The target is COG1872, a protein from a hydrothermal vent metagenome; the sequence here may be a single domain of it.

Target sequence: MQREKSSHSDSPTKNYLSPAPDKAGIYLKVILQPGASKEMIVGPYQGSLKVKVNSRPVEGAANKNLVALISKSMHVAKSSIVIKQGKTSRSKVLLIKGITMNEADKYIDAVIAKSNR

Starting antibody Fv: VH: QVQLVQSGAEVKETGESLNISCKVSGNSFTKHGLSWVRQMPGNGLEWMGRIKPGKSKINYRPSFQGHVTISADKSTSTAYLQWRSLKASDTAMYYCARLPNAEDLDLDFNEEDLIWGQGTMVTVSS VL: EIVMTQSPLTLPVTPGAPASISCRSSQSLLDSDGVGNLDWYLQKPGQSPQLLIYLTMVRLSGVPDRFSGSGSGTDFTLKISRVEAEDVGVYYCMQSGTGFDFGQGTRLEIK

Here is the predicted structure of the unmutated complex.
């Protein structure tokens, strides 16, 4: 759908979220900004969720911090989070098990709202 | 802004050798795998094989193993597809491509790198 | 090698109507995480193929949300909620679990 709406808050589709097959969980697309002084979920950025981590840009430290932040933000165990794509890239696709699309959408919106205060 | 730029069209005769190329712009050549895909006239896509230049690792579809050679030159960021003796059945469009990660190939990717070259048409007359 | 079978092979669609393309694999594409390595490409007339969807359901950035993937195991579907003229071309599914295997293609046509 390419039609613009009068209110962007009413957008029904989040490009960074997709369901995973057989209710296995959800896929979350992220773009990392490493080396930040503050770790946070920033918000939508070009079809991904922009996430700041306080680490070097290499996969070892940044991946661990990302998983920890997402675990806390989405109320899931760290072991429920699998990096499916982009282990050595700032652009990543996470599989998050044990959570529904509606739950993920709600938690992310809440975290973004707090970050923008 | 990765680009895959392939060498030009080739008109060859049966029995001749051929080497076609795919140059990768930017600094990503050794970070990702690069596949060759054949499209025979009027037909679909067929994966031929791939090379991971950073690990000097090559995988072939069994039907192409021994019939073509895939190689890379890291100093020029260029991958190659080579025939020692062309057959008329080698007439096809050949693409180099970066494909999504495959579980068994231990690939990594960036979405901007999941692109295809423009294709190299190879015509082999008997 | 995994045989990928698409249906239909030709799909005429009225502009604005939905379209659905089926892809079946000869063996399960489920990985160790219980998800499938199935991708969808579009090759527009005279162009190189372009990726639309990977990991069965993840749209590449810039792909319109009228495109969606579904399925698991051996049965997969690409849906287009409202076909537009720019969607004309040949659609390929591709498994990416063990090597790469393409389906034979589905030509989408505007009627």
């Amino acid at each position: 759908m390419q039609r613009e709406k009068s209110s962007h808050s009413d957008s029904p589709t989040k490009n960074y979220l997709s369901p995973a097959p057989d209710k296995a969980g959800i896929y979350l697309k992220v773009i990392l900004q490493p080396g930040a002084s503050k770790e946070m979920i920033v918000g939508p950025y070009q079809g991904s969720l922009k996430v700041k981590v306080n680490s070097r840009p290499v996969e070892g430290a940044a991946n661990k911090n990302l998983v920890a932040l997402i675990s806390k933000s989405m109320h899931v165990a760290k072991s429920s989070i699998v990096i499916k794509q982009g282990k050595t890239s700032r652009s990543k696709v996470l599989l998050i098990k044990g959570i529904t699309m509606n739950e993920a959408d709600k938690y992310i919106d809440a975290v973004i709202a707090k970050s923008n205060r | 802004q990765v680009q895959l730029v392939q060498s030009g069209a080739e008109v060859k005769e049966t029995g001749e050798s051929l080497n076609i190329s795919c140059k990768v712009s930017g600094n990503s050549f050794t970070k990702h795998g690069l596949s060759w895909v054949r499209q025979m006239p009027g037909n679909g896509l067929e994966w031929m094989g791939r090379i991971k230049p950073g690990k000097s690792k090559i995988n072939y579809r069994p039907s192409f193993q021994g019939h073509v050679t895939i190689s890379a030159d890291k100093s020029t960021s260029t991958a190659y597809l080579q025939w020692r003796s062309l057959k008329a059945s080698d007439t096809a469009m050949y693409y180099c491509a970066r494909l999504p990660n495959a579980e068994d190939l231990d690939l990594d990717f960036n979405e901007e790198d999941l692109i295809w070259g423009q294709g190299t048409m190879v015509t082999v007359s008997s | 090698e995994i045989v990928m079978t698409q249906s239909p092979l030709t799909l005429p669609v009225t502009p604005g109507a939905p379209a659905s393309i089926s892809c079946r694999s000869s063996q399960s594409l489920l990985d160790s995480d219980g998800v499938g390595n199935l991708d969808w490409y579009l090759q527009k007339p005279g162009q190189s193929p372009q990726l639309l969807i990977y990991l069965t359901m993840v749209r590449l950035s810039g792909v319109p949300d009228r495109f969606s993937g579904s399925g698991s195991g051996t049965d997969f579907t690409l849906k287009i909620s409202r076909v537009e003229a720019e969607d004309v071309g040949v659609y390929y599914c591709m498994q990416s679990g063990t090597g790469f295997d393409f389906g034979q293609g589905t030509r989408l046509e505007i009627k």

The site spans several strands and their adjoining loops. The antibody's light chain covers target P21, Y27, V93 and L95 and pairs acidic side chains with target K84 and K97, while heavy-chain CDR-H3 reaches target K29 and the stretch from Q85 to T88. Numbering is sequential along each chain. All structures and outcomes here are computed, not measured.

## Step 1: Light-chain 57

What would you expect light-chain M57I to do to binding?

Prediction: Probably weaken it greatly. In CDR-L2, the methionine lies against target P19, A20 and P21. The isoleucine variant cannot be placed reliably, so its contacts are unknown, though a branched side chain may fit poorly here. The starting design remains the baseline.

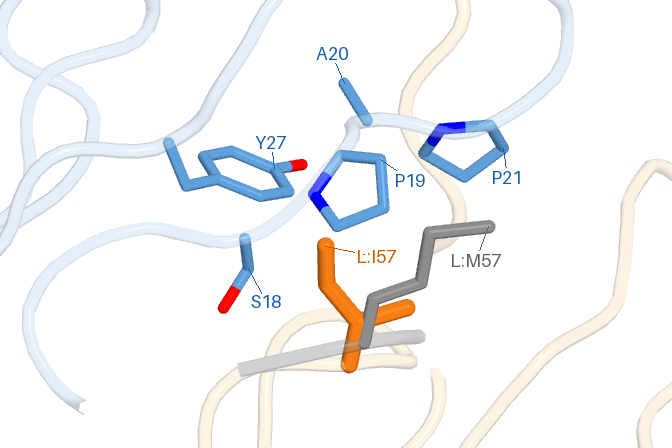
Light-chain M57I, with the old side chain gray, the new one orange, and target S18, P19, A20, P21 and Y27 blue. The close-ups each come from a single predicted structure, whose polar contacts are dashed; some don't hold up in repeat predictions, and the text doesn't count them.

## Step 2: Two aspartates and a tyrosine

Do heavy-chain D108Y and light-chain D33L and Y54F tend to improve or spoil binding?

Prediction: They tend to spoil it badly. In the baseline, heavy-chain D108 hydrogen-bonds to the target's G86–T88 loop, light-chain D33 forms salt bridges with target K84 and K97, and light-chain Y54 touches target V93. Removing the acids plausibly costs those polar contacts, but no dependable structure emerges. The mutations are dropped.

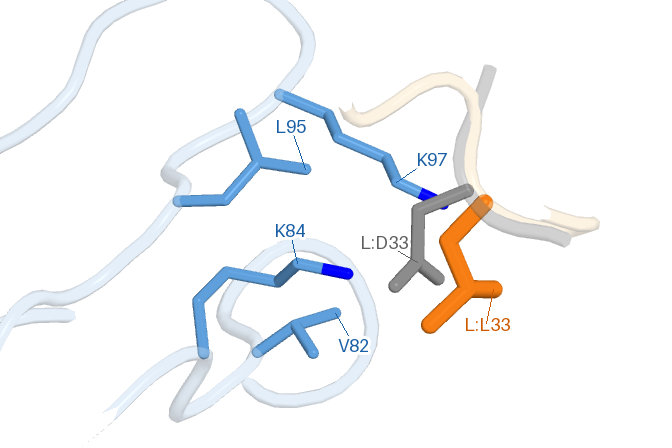
Light-chain D33L, laid onto the earlier pose, with target V82, K84, L95 and K97.

## Step 3: CDR-H3 and CDR-L2

Do heavy-chain N110Y and light-chain L55V raise binding?

Prediction: They don't; they lower it sharply. The asparagine only grazes target S89 and S91, and the leucine rests on target Y27. Tyrosine may be too bulky or valine too short, but the variant's placement is too uncertain to tell. The baseline stands.

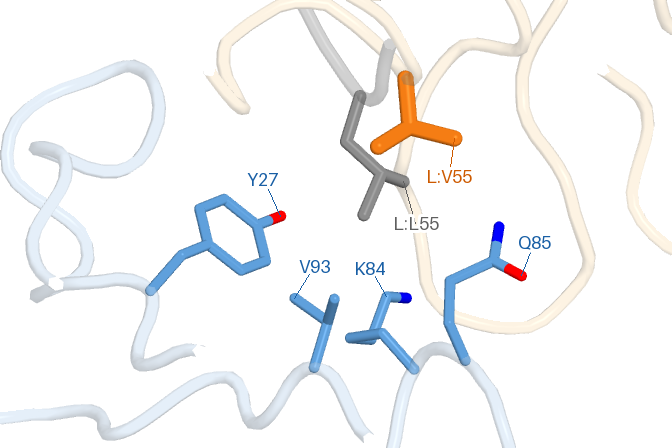
Light-chain L55V with target Y27, K84, Q85 and V93.

## Step 4: A serine and two phenylalanines

Do heavy-chain N101F and light-chain M57S and L60F improve binding, or are they a liability?

Prediction: They improve binding. Light-chain S57 gives up methionine's packing, keeps the backbone hydrogen bond to target S18, and adds one to the backbone of target P19. A small hydroxyl may suit this exposed main chain. Neither phenylalanine makes much contact, while heavy-chain D108 gains a backbone hydrogen bond to target T88. Credit cannot be divided, and all three mutations enter the baseline.

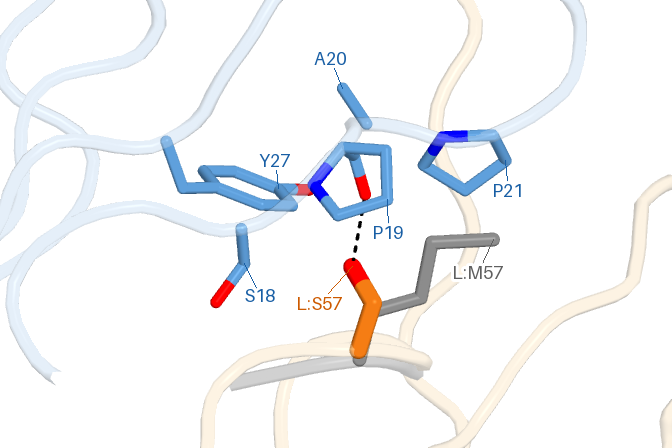
Light-chain M57S with target S18, P19, A20, P21 and Y27.

## Step 5: Two CDR-H3 leucines

What, if anything, would heavy-chain L105E and L114F do to binding?

Prediction: Probably nothing. Glutamate loses the leucine's contact with target Q85 and its backbone hydrogen bond to G86, while position 114 has no lasting target contact either way. A new hydrogen bond from heavy-chain N110 to target S91 may compensate. The baseline is unchanged.

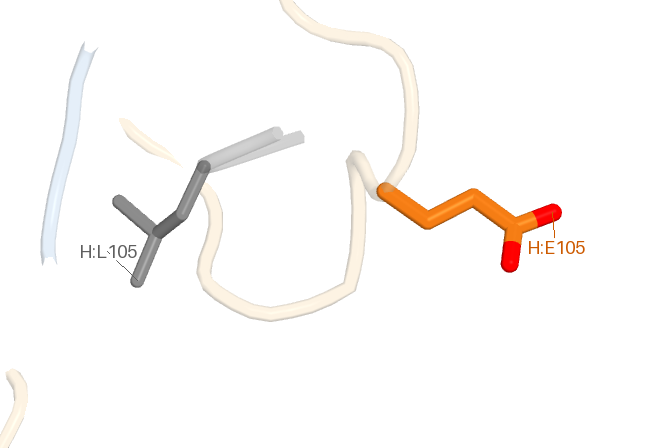
Heavy-chain L105E, with the old binder laid onto the new pose and no target residue near enough to draw.

## Step 6: Loops and framework

Do heavy-chain L107M and light-chain G34T and Y54R tend to help or harm binding?

Prediction: They tend to harm it severely. Methionine gains a backbone hydrogen bond to target S89, and threonine stays peripheral. In the framework, arginine trades tyrosine's packing on target V93 for a hydrogen bond to Q85. Lost hydrophobic contact and added positive charge near the target's lysines may both count. None is kept.

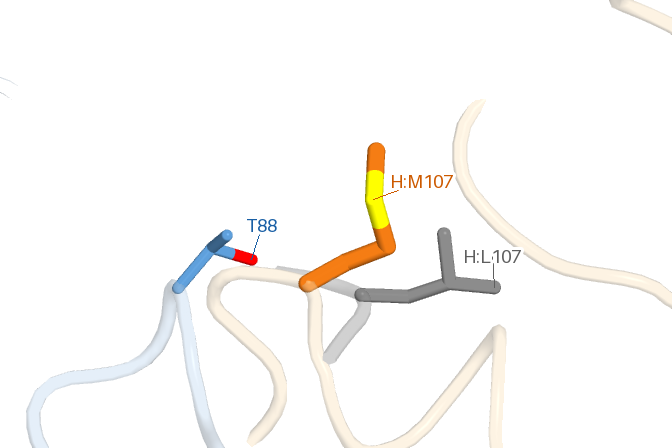
Heavy-chain L107M with target T88, the old binder laid onto the new pose.

## Step 7: Heavy-chain 100 and 105

Do heavy-chain P100L and L105E raise binding?

Prediction: They do. Leucine at 100 reaches target Q85, where proline has no stable contact. Position 105 leaves target Q85 and G86 to brush K87 and T88, and heavy-chain F109 gains contact with target S91 and K92. Since the pair containing L105E in step 5 is neutral, P100L is the likelier contributor, though the two may cooperate. Both join the baseline.

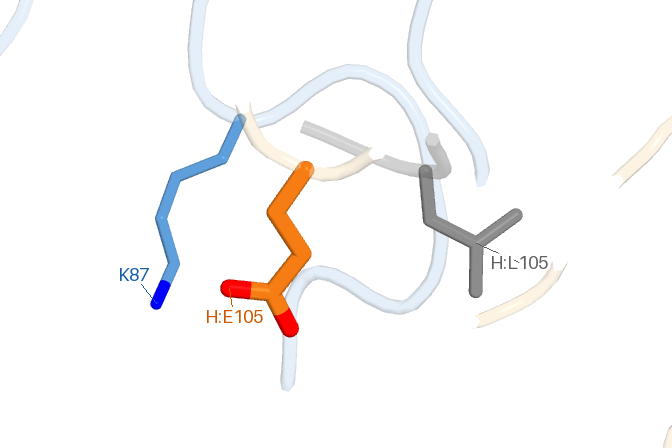
Heavy-chain L105E with target K87, the old binder laid onto the new pose.

## Step 8: Light-chain 33 and 55

Do light-chain D33S and L55F improve binding, or are they a liability?

Prediction: They're a liability. In CDR-L1, serine replaces the salt bridges to target K84 and K97 with a backbone hydrogen bond to K97. Phenylalanine extends leucine's packing to target K84 and Q85, but heavy-chain L100 loses its contact with Q85. The larger ring apparently cannot offset these losses, and the baseline stays.

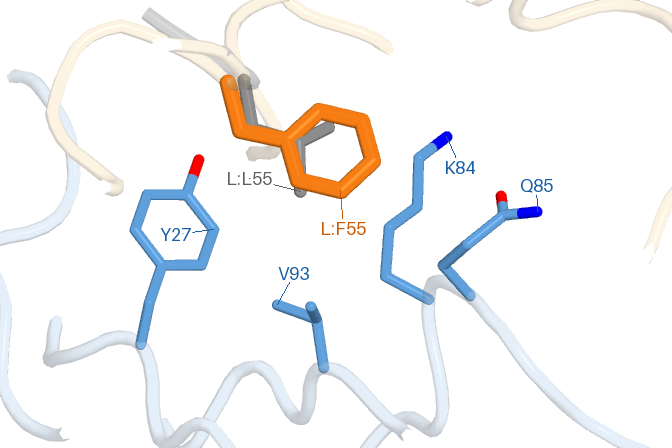
Light-chain L55F with target Y27, K84, Q85 and V93.

## Step 9: CDR-L1 and CDR-L2

How would you expect light-chain D33N, T56V and S61Y to affect binding?

Prediction: They probably weaken it. Asparagine hydrogen-bonds to target K97 but cannot form aspartate's salt bridges. Valine touches target P21 as threonine does, and tyrosine swaps serine's hydrogen bond to target K29 for contact with Q46. Poorer pairing with the lysines is a likely cause. The set is dropped.

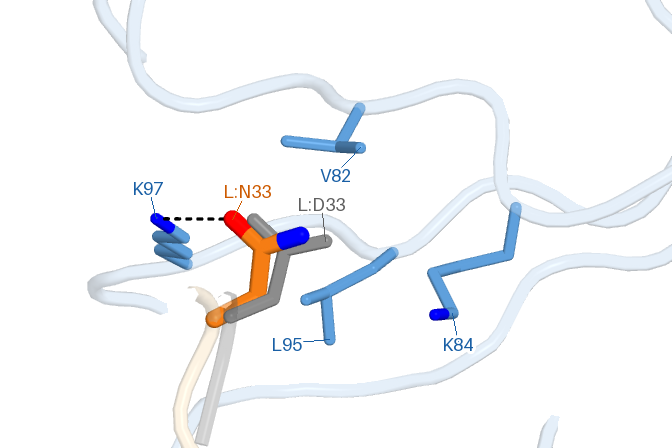
Light-chain D33N with target V82, K84, L95 and K97.

## Step 10: Three loops

Do heavy-chain F109L and light-chain D33Y and S61V tend to improve or spoil binding?

Prediction: They tend to spoil it badly. The phenylalanine sits against target Q85, G86, S91, K92 and V93, whereas leucine makes only a backbone hydrogen bond to Q85. The light-chain mutations remove the salt bridges from position 33 and serine's hydrogen bond to target K29, and the antibody shifts. Any of these could contribute. The baseline holds.

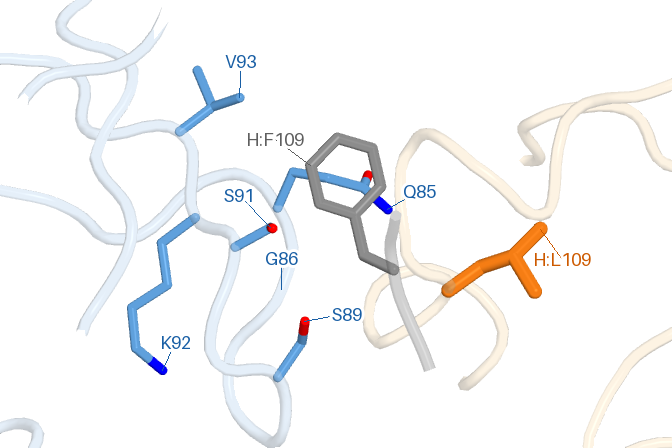
Heavy-chain F109L with target Q85, G86, S89, S91, K92 and V93.

## Step 11: Light-chain 55 and 57

Do light-chain L55F and S57M raise binding?

Prediction: They don't; they lower it greatly. Methionine restores packing along target P19 to P21 but loses the hydrogen bonds to S18 and P19. Phenylalanine reaches target K84 but lacks leucine's backbone bond to Y27, and heavy-chain F109 loses some packing. Extra bulk in CDR-L2 may disturb the fit. Neither is kept.

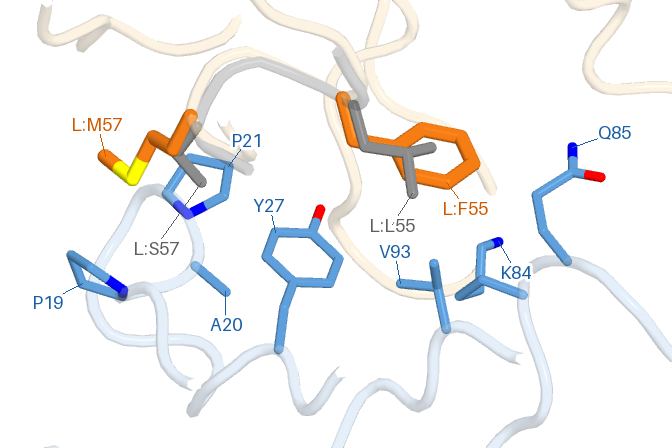
Light-chain L55F and S57M with target P19, A20, P21, Y27, K84 and V93.

## Step 12: Light-chain 60

Does light-chain F60L improve binding, or is it a liability?

Prediction: It improves binding. Both residues merely skim target K29, and some contacts elsewhere disappear, so the contacts do not explain the gain. The result suggests that step 4 succeeds despite L60F. The original leucine returns to the baseline.

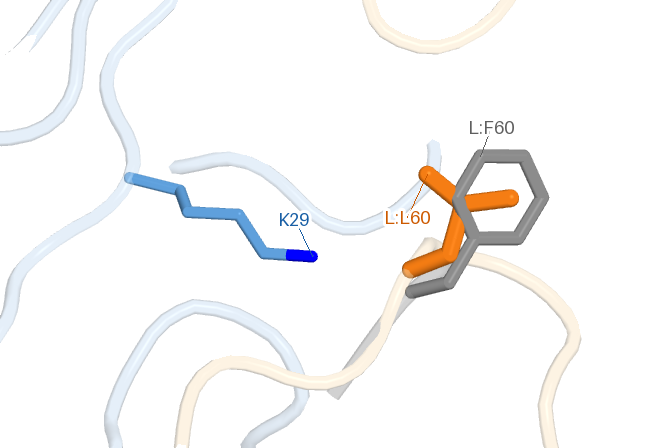
Light-chain F60L with target K29.

## Step 13: The middle of CDR-H3

What would you expect heavy-chain D106I, L107E and F109L to do to binding?

Prediction: Probably weaken it greatly. Positions 106 and 107 go from marginal contact to backbone hydrogen bonds with target G86 and T88. Leucine at 109, however, misses target G86 and V93, which phenylalanine covers. As in step 10, losing the ring may matter, though neither step isolates it. The baseline remains.

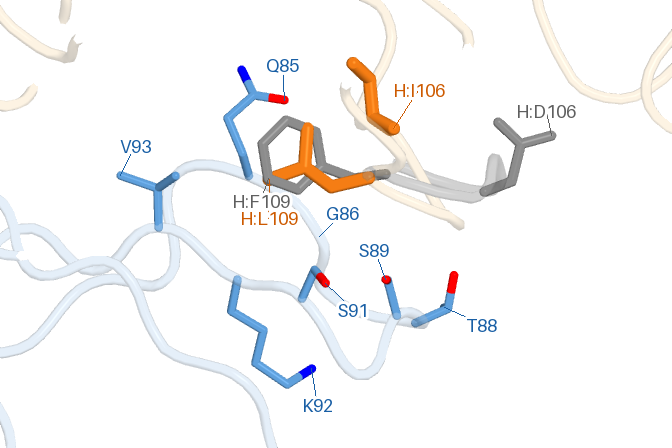
Heavy-chain F109L and D106I with target Q85, G86, T88, S91, K92 and V93.

## Step 14: Heavy-chain 100 and 106

Do heavy-chain L100Q and D106L tend to help or harm binding?

Prediction: They tend to harm it severely. Glutamine loses leucine's packing against target Q85, while position 106 still only grazes target T88. Heavy-chain F101 picks up contact with Q85, but light-chain contacts with target V93 and D22 are lost. A polar residue at 100, or one acid fewer near a basic site, could be responsible. Both are discarded.

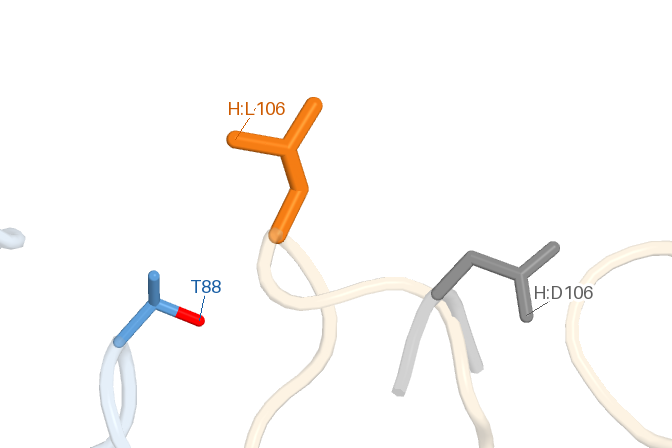
Heavy-chain D106L with target T88, the old binder laid onto the new pose.

## Step 15: Light-chain 54

Does light-chain Y54E raise binding?

Prediction: It doesn't; it lowers it sharply. Glutamate exchanges tyrosine's contact with target V93 for a hydrogen bond to Q85. The antibody moves, and heavy-chain L100 and F109 lose packing. Oppositely charged arginine makes the same exchange in step 6, suggesting that this position needs the ring more than either charge. Tyrosine stays.

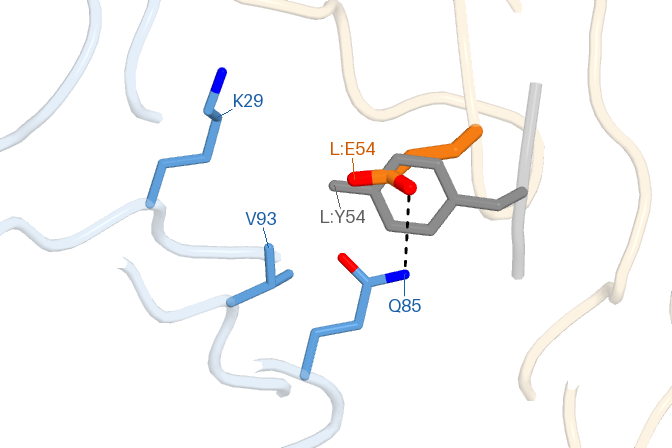
Light-chain Y54E with target K29, Q85 and V93.

## Step 16: Heavy-chain 100

Does heavy-chain L100T improve binding, or is it a liability?

Prediction: It's a liability. Threonine fails to keep leucine's contact with target Q85, and heavy-chain F109 loses touch with target K92. Proline and glutamine also miss Q85, so both reach and hydrophobicity seem to matter. Leucine stays.

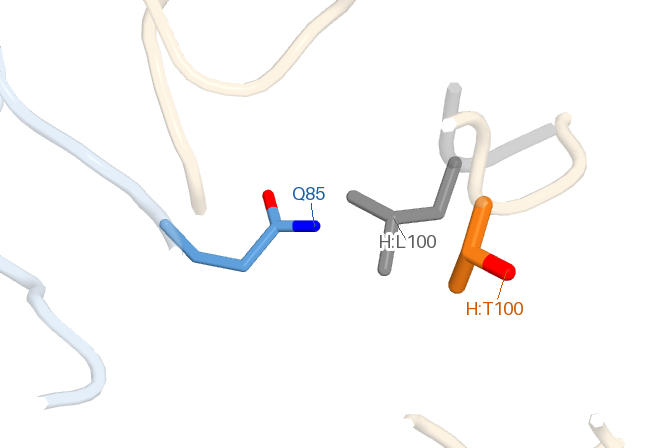
Heavy-chain L100T with target Q85.

## The resulting design

The best design is the baseline from step 12, carrying heavy-chain P100L, N101F and L105E and light-chain M57S. It is predicted to bind far better than the start, with a confidently modelled interface.

Final sequence: VH: QVQLVQSGAEVKETGESLNISCKVSGNSFTKHGLSWVRQMPGNGLEWMGRIKPGKSKINYRPSFQGHVTISADKSTSTAYLQWRSLKASDTAMYYCARLLFAEDEDLDFNEEDLIWGQGTMVTVSS VL: EIVMTQSPLTLPVTPGAPASISCRSSQSLLDSDGVGNLDWYLQKPGQSPQLLIYLTSVRLSGVPDRFSGSGSGTDFTLKISRVEAEDVGVYYCMQSGTGFDFGQGTRLEIK

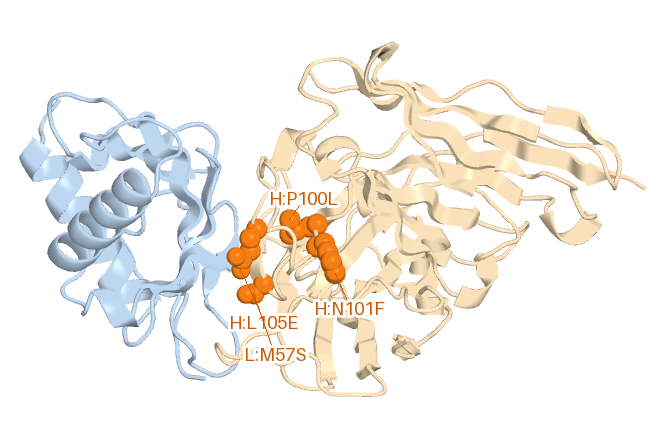
The final complex, with the target pale blue, the antibody pale orange, and side chains that differ from the start as orange spheres.

## What does this target want from a binder?

The predictions favor acidic partners for the target's lysines: light-chain D31 for K84, light-chain D33 for K84 and K97, heavy-chain E111 for K29, and heavy-chain E105 for K87. None of these acids is tested alone, but every variant lacking D33 fares worse.

They also favor hydrophobic packing over the strands. Heavy-chain L100 meets target Q85, heavy-chain F109 spreads between target Q85 and V93, and light-chain Y54, L55 and V58 together cover target V93 and Y27. Small hydrogen-bonding side chains appear to suit light-chain 57 and 61, where serines engage the target's P19 backbone and K29.

The predictions argue most directly against glutamate at light-chain 54, isoleucine at light-chain 57, phenylalanine at light-chain 60 and threonine at heavy-chain 100. Combined mutations also suggest avoiding a neutral residue at light-chain 33, a different size at light-chain 55, or loss of the ring at heavy-chain 109. At this site, a new hydrogen bond is seldom predicted to repay the loss of a salt bridge or central packing.